# Side-chain requirements of a minibinder against a TFIIS central domain

The target is the TFIIS central domain-containing protein of *Plectus sambesii*, possibly just one domain of it.

Target sequence: EVGLPRTDSIASNMSDVSQDGSSSRKASPPTPTVRQTAIPPRPLEGDEVRVKCAKMLVDALKCGDMPDGTLDPEDLAARIEEKLFDSHRGTTDKYKASLRSRVFNLRDKKNPALRENVLTGVVAPERFAVMTT

Starting binder sequence: SEEETRRRLERRVELLQGADDWLELFERPETRRAIYEMYRDLRTNPVYRRLFMERMGFSEENLDFFVEMLEEAIQTYAAKLAASGESPAALQ

A model of the two together, with the target as the first chain:
Amino acid sequence: EVGLPRTDSIASNMSDVSQDGSSSRKASPPTPTVRQTAIPPRPLEGDEVRVKCAKMLVDALKCGDMPDGTLDPEDLAARIEEKLFDSHRGTTDKYKASLRSRVFNLRDKKNPALRENVLTGVVAPERFAVMTT
Amino acid sequence: SEEETRRRLERRVELLQGADDWLELFERPETRRAIYEMYRDLRTNPVYRRLFMERMGFSEENLDFFVEMLEEAIQTYAAKLAASGESPAALQ
């Protein structure tokens, strides 16, 4: 049930929000994802994967300023996700890899042009989903 | 220092931006290392995590899911290497 032998580096591994009572209790030590010290990694699957991926795309589209003429980010994200799903025949490794790259590229705040072009329709979401660079 | 951390963050972003999909990035040692080191830093380095969230516009929840997806990708790639005999040094 554990995925890796020794846990990664540090993660103050305490479920322990010891007691209330003091603001120095560090109720949630920065338990980033590592508060699950024995993280049992599982592949993401099914409709749950598609919902989460569409949400990732919505949030990536909305991560910065919204230009005039912005189309509906939820509609755009749904169209991007659907094209990725169809092009890669399901929630395959290629679907996930392509999704990661699109989310990462949309979130580059030093180069917002791609995100803005998708938001305004200059780049159709179906084209964005399959563009090669 | 924070400046060094920012430089490290920016170099990794530069290496990883513009990819068509991240399977290709795992095939090359330099970008594969950048993915793993980004993943590790996001989990273990609070300064890096804060700078990354600022640079890429992540909320905590969105970043947590992104890191979950990175972990899955790394584990998928590690399984492929075990079948082929090449292993990324940073899996442990």

Every structure and binding outcome described here is a computed prediction, and nothing has been measured.

## The loop after helix 1 and the surrounding helices

The first step is A19G, at a binder loop residue whose backbone hydrogen-bonds to the target's S101. If this mutation is made, binding is likely to be poorer. The glycine bonds to the target's T133 instead, the binder shifts, and its G18 and W22 lose backbone hydrogen bonds. Glycine's flexibility may loosen a loop that binds through its main chain. The starting design remains the parent sequence, the best so far.

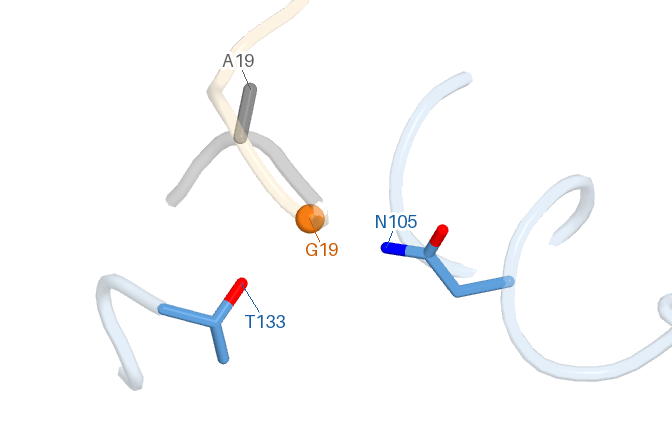
A19G near the target's N105 and T133, with the old side chain in gray, the new one in orange and target residues in blue. These views use one predicted model apiece and draw its polar contacts as dashes; the description keeps to bonds found in a majority of the models.

The next step pairs V13E with D21Y. In helix 1, V13 rests on the target's F104, while loop residue D21 lies against its K94, A97 and S98, forming a salt bridge with the lysine. The pair makes predicted binding far weaker and is discarded. No reliable pose emerges. Placing a charge against an aromatic ring and removing a salt bridge could each be costly, but their effects cannot be separated.

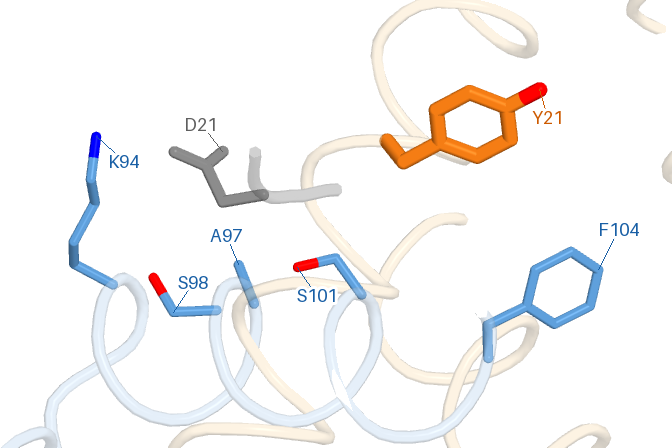
D21Y, with the variant overlaid on the earlier pose, beside the target's K94, A97, S98, S101 and F104.

The binder's M56, in helix 4, packs against the target's F104 and R107 and bonds to R107 through its backbone. For M56Y, the model expects binding to fall, so methionine stays. The tyrosine keeps R107 but loses F104, and the pose moves. A rigid ring probably fits this space less well than a flexible chain.

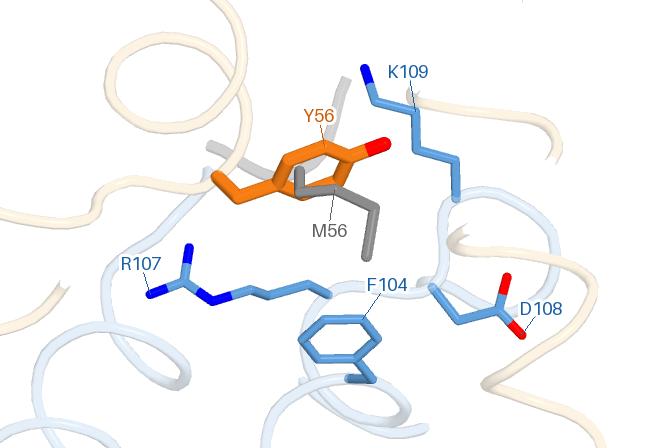
M56Y with the target's F104, R107, D108 and K109.

L23D and T76H arrive together. L23, in helix 2, lies against the target's K94 and A97, and T76, in helix 5, only grazes its D93. In a word, the predicted outcome is better, and both mutations enter the parent sequence. As the binder resettles, D23 forms a salt bridge with the target's K94, and H76 packs against and hydrogen-bonds to its D93. Each complements a charged neighbour, although neither can be credited alone.

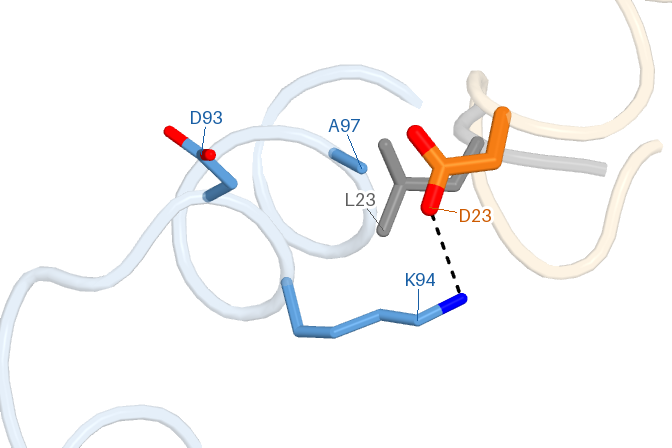
L23D with the target's D93, K94 and A97.

D21N alters the binder aspartate that still pairs with the target's K94 and touches its A97 and S98. With this mutation, binding is likely to be poorer, and it is dropped. In a shifted pose, the asparagine keeps A97 and makes a backbone hydrogen bond to the target's S101, but the salt bridge disappears. Since the side chains are similar in size, the charge is probably what matters.

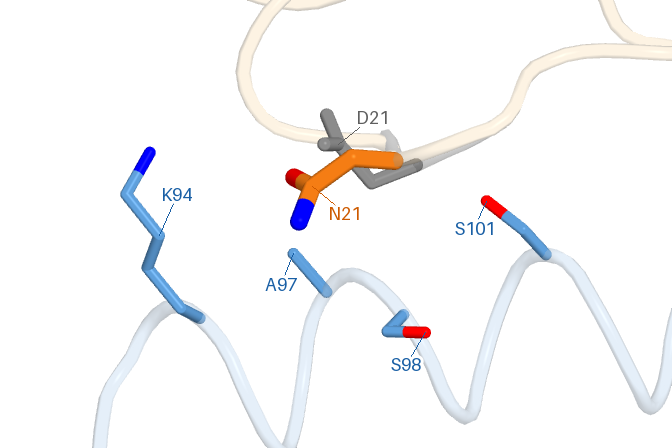
D21N with the target's K94, A97, S98 and S101.

## Helix 4 and the start of helix 5

The binder's R55, in helix 4, hydrogen-bonds to the backbone of the target's R107 and lies against its K109, bringing like charges together. R55Y makes predicted binding stronger and is carried forward. The tyrosine still packs on K109 and bonds to R107 through its own backbone, while the binder's F58 gains contact with the target's V103. Relief of charge repulsion is a plausible cause.

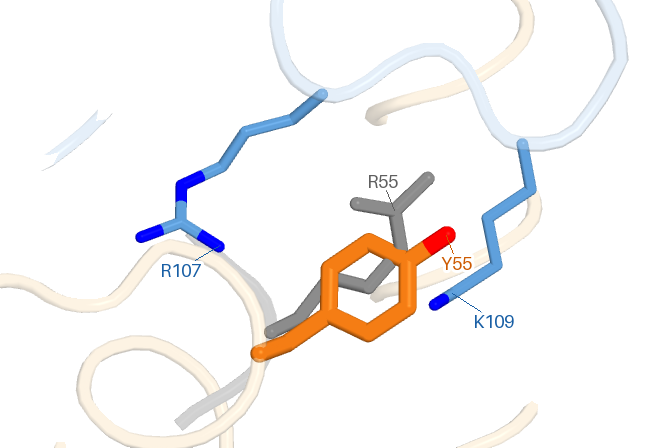
R55Y with the target's R107 and K109.

Early in helix 5, the binder's N62 touches the target's M56 and hydrogen-bonds to its D59. For N62T, the model expects binding to rise, and the mutation joins the parent sequence. Threonine keeps these interactions and also packs against D59, which gains a backbone hydrogen bond from the binder's S59. The compact, branched side chain may seat this end of the helix more closely, even though some backbone bonds elsewhere are lost.

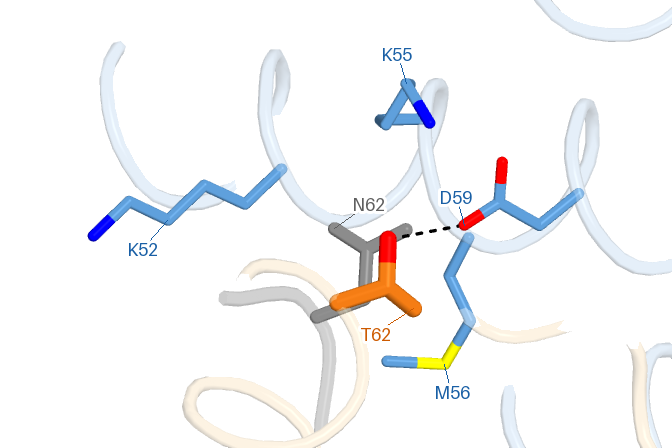
N62T with the target's K52, K55, M56 and D59.

F65Y adds a hydroxyl to a helix 5 ring that sits on the target's V49, K52, C53 and M56. Its predicted effect is best summed up as neutral, and phenylalanine is retained. The tyrosine lies against the target's L44 and K52, while the binder's E68, M69 and E72 lose L44. Contacts seem to be redistributed without net benefit.

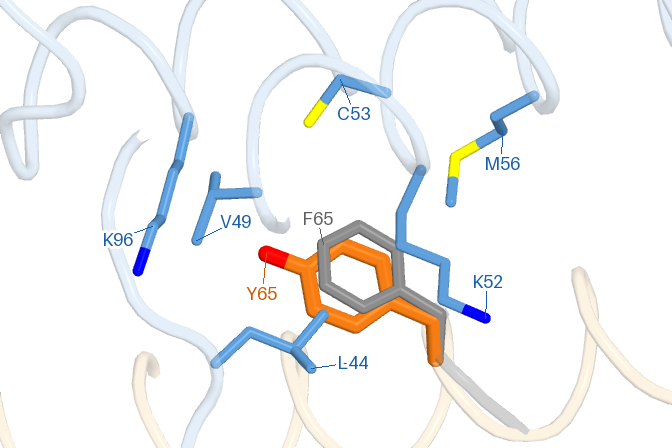
F65Y, with the old binder overlaid on the new pose, among the target's L44, V49, K52, C53, M56 and K96.

One turn further along, the binder's E68 packs against the target's L44. If E68K is made, binding is likely to be comparable, so the parent sequence stands. The lysine scarcely reaches the leucine. Tolerance of a reversed charge suggests a peripheral position.

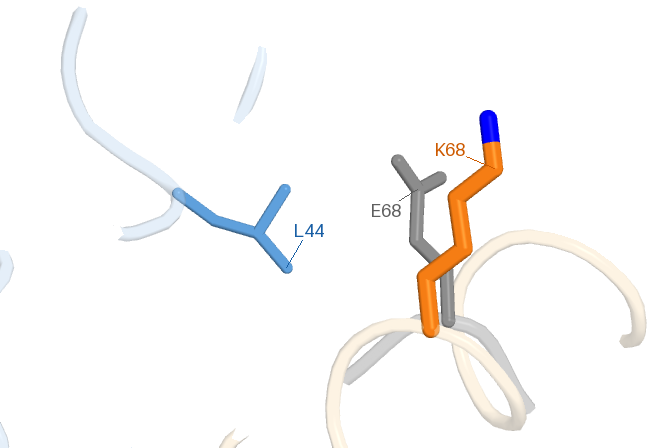
E68K with the target's L44.

## The binder's loops and the face of helix 5

The binder's loop residue D20 bonds through its backbone to the target's R102, rests on its T132 and hydrogen-bonds to the backbone of its T133. D20E leaves predicted binding about the same and is not adopted. Glutamate keeps R102 and T132, but both it and the binder's G18 lose their bonds to T133. Those bonds appear to be dispensable.

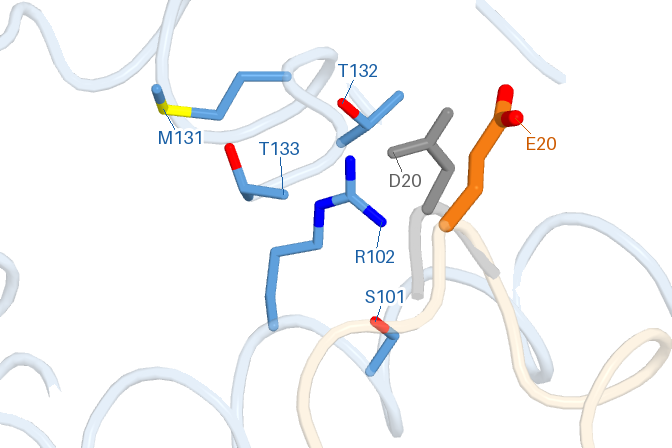
D20E with the target's S101, R102, M131, T132 and T133.

In helix 5, the binder's A73 makes only glancing contact with the target's R100. For A73I, the model expects binding to fall steeply, and alanine stays. Isoleucine finds no stable partner on the target, while the binder's Q17, G18 and A19 lose hydrogen bonds and the backbones of L16 and A19 engage R100. The larger, branched residue may disturb packing and displace the loop, though the contacts do not establish this.

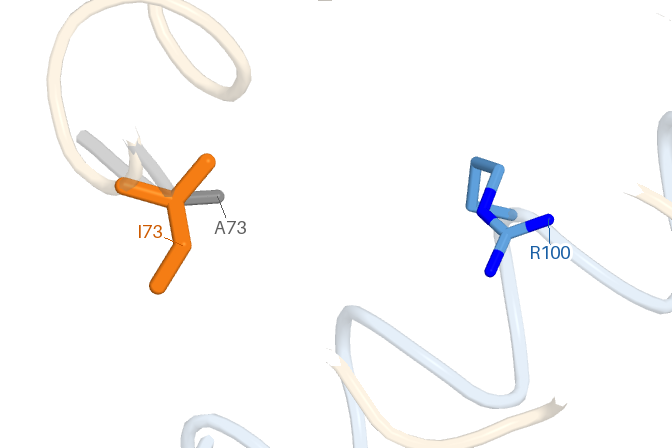
A73I with the target's R100.

The following step combines S59I and Q75E. The binder's loop residue S59 bonds through its backbone to the target's D59, and Q75, in helix 5, brushes the target's P41. The predicted verdict is worse, and neither is kept. I59 retains the bond and adds packing on D59, whereas E75 has no persistent contact. The binder's Y55, F58 and F66 lose interactions with the target's R107, V103 and R100, respectively, which may explain the decline without showing which mutation causes it.

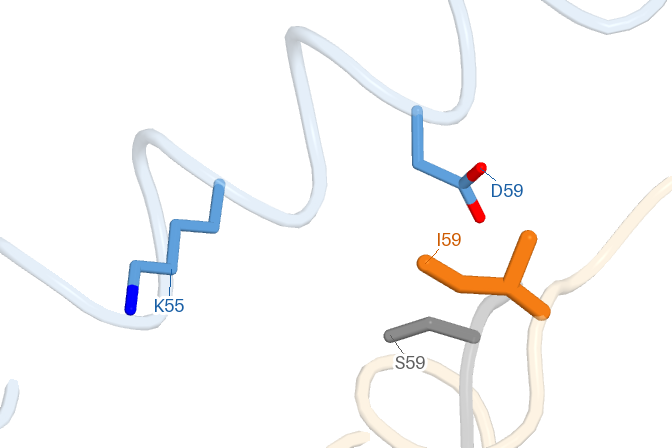
S59I with the target's K55 and D59.

The binder's M69, midway along helix 5, touches the target's L44, K96 and R100. With M69F, binding is likely to be comparable, and the parent sequence is unchanged. The ring gives up L44 but reaches the target's C53, M56 and L99 and adds a backbone bond to R100. The pose shifts, and the binder's F65 and F66 lose some packing, which may cancel the gain.

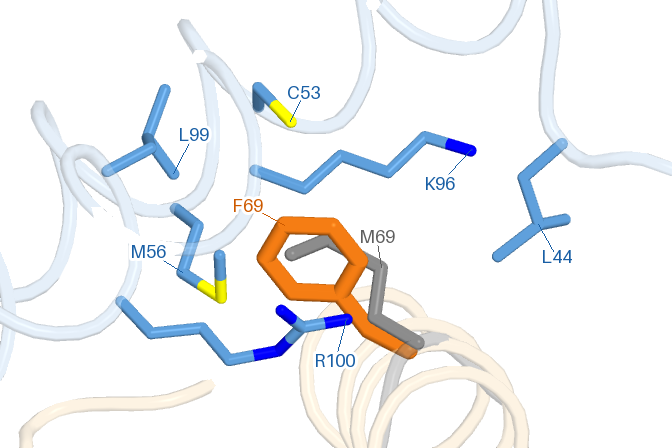
M69F, with the old binder overlaid on the new pose, among the target's L44, C53, M56, K96, L99 and R100.

## Around the target's F104 and at the edges of the site

Y55N revisits helix 4, where the binder's tyrosine lies on the target's K109 and makes a backbone bond to its R107. The mutation makes no appreciable difference to predicted binding, and tyrosine stays. Asparagine keeps the bond and loses the packing. This suggests that R55Y helps mainly by removing a positive charge, with the ring contributing little.

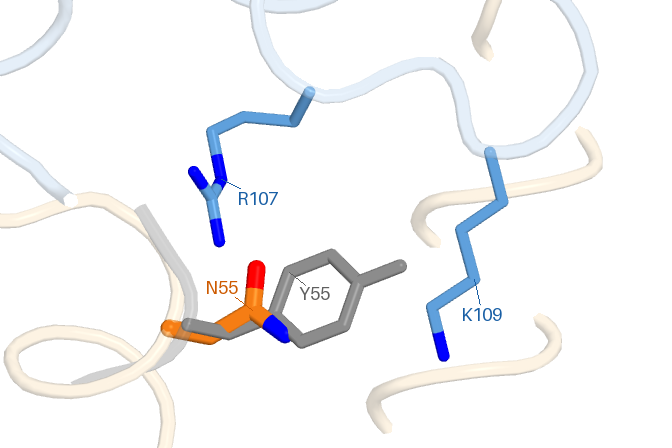
Y55N with the target's R107 and K109.

F52H and M56Y both alter helix 4. The binder's F52 only skims the target's F104, and its M56 now packs on the target's V103, F104 and R107. For this pair, the model expects binding to fall, and both are rejected. H52 makes no lasting contact and Y56 loses V103, while the binder's V13 and Q17 lose interactions with F104. The result agrees with M56Y alone, but the histidine's share is unknown.

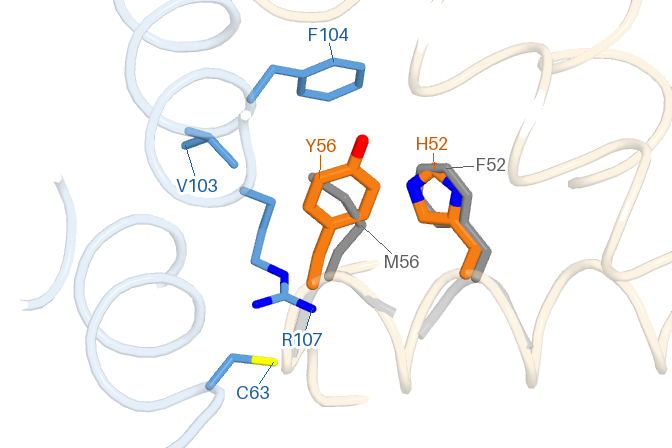
M56Y and F52H, with the old binder overlaid on the new pose, near the target's C63, V103, F104 and R107.

D20F and F65A change separate regions. The binder's D20 contacts the target's R102, T132 and T133, and F65 covers its V49, K52, C53 and M56. In short, the prediction is far worse, and the pair is set aside. F20 spreads over the target's R102 and M131 to T133, but A65 loses V49 and C53 and the pose moves. Lost hydrophobic packing and a crowded loop are both possible causes.

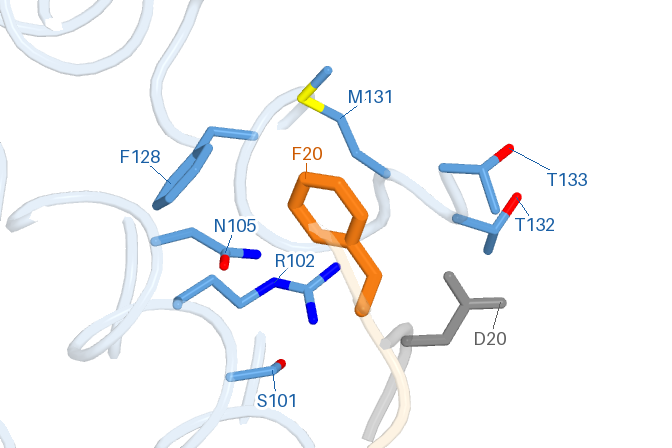
D20F with the target's S101, R102, N105, F128, M131, T132 and T133.

The binder's loop residue Q17 hydrogen-bonds to the backbone of the target's F104 and R107 and packs on F104 and D108. If Q17K is made, binding is likely to be similar, so glutamine remains. In an altered pose, the lysine trades those hydrogen bonds for a salt bridge with D108, but also approaches the target's positive K110. Gains and losses apparently balance.

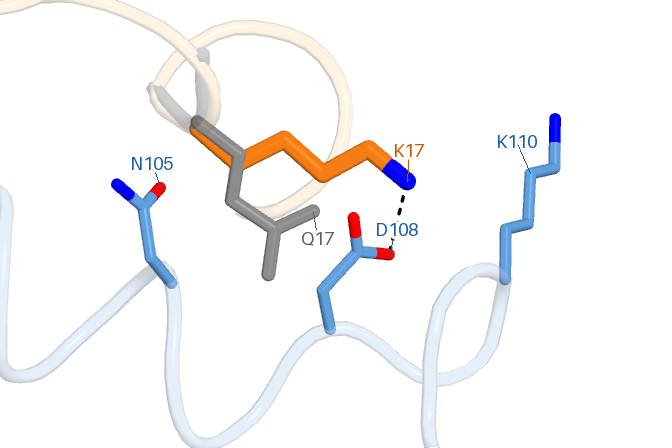
Q17K, with the old binder overlaid on the new pose, near the target's N105, D108 and K110.

Q75D changes the helix 5 residue that lightly touches the target's P41. It leaves predicted binding essentially as it is and is not carried forward. The aspartate has no consistent target contact, as would suit a position outside the main interface.

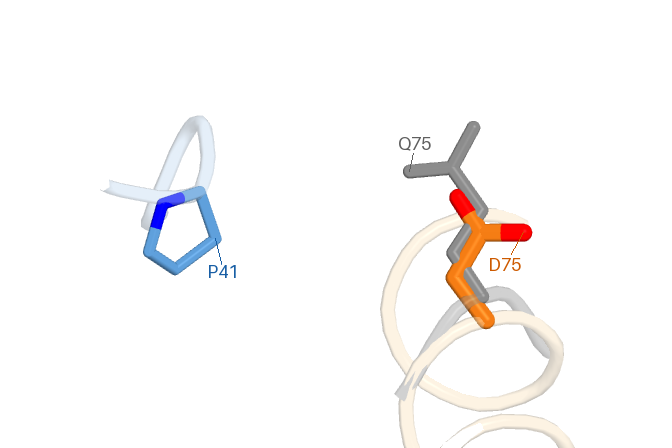
Q75D with the target's P41.

## What the target asks of a binder

The best design carries L23D, R55Y, N62T and T76H. It is predicted to bind far better than the starting design, with a confidently modelled interface.

Final binder sequence: SEEETRRRLERRVELLQGADDWDELFERPETRRAIYEMYRDLRTNPVYRRLFMEYMGFSEETLDFFVEMLEEAIQHYAAKLAASGESPAALQ

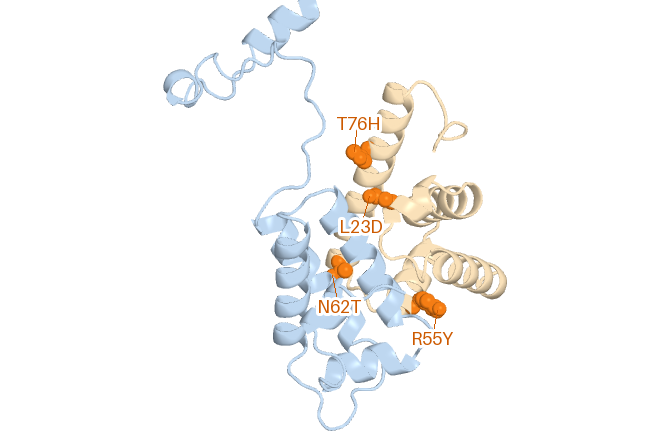
The whole final complex, with the target in pale blue, the binder in pale orange and side chains that differ from the start as orange spheres.

The predictions favor a hydrophobic centre. The binder's V13, L16, W22, M38, M56 and F66 surround the target's F104, with methionine preferred to tyrosine at binder position 56. Along helix 5, an aromatic residue at 65 and methionine or phenylalanine at 69 cover the patch around the target's L44, C53 and M56. The binder loop from 17 to 21 supplies hydrogen bonds, many through its backbone, and is modelled as doing better with alanine than glycine at 19.

Around this centre, the predictions favor complementary polar groups: an acid at binder position 21 for the target's K94, an uncharged residue at 55 beside its K109, and threonine at 62 against its D59. Aspartate at 23 and histidine at 76, facing the target's K94 and D93, are supported as a pair. Binder positions 17, 20, 68 and 75 tolerate the single mutations tried there, without predicted gain. The changes to avoid are neutralizing D21, restoring arginine at 55, and putting glycine at 19, tyrosine at 56 or a bulky residue such as isoleucine at 73.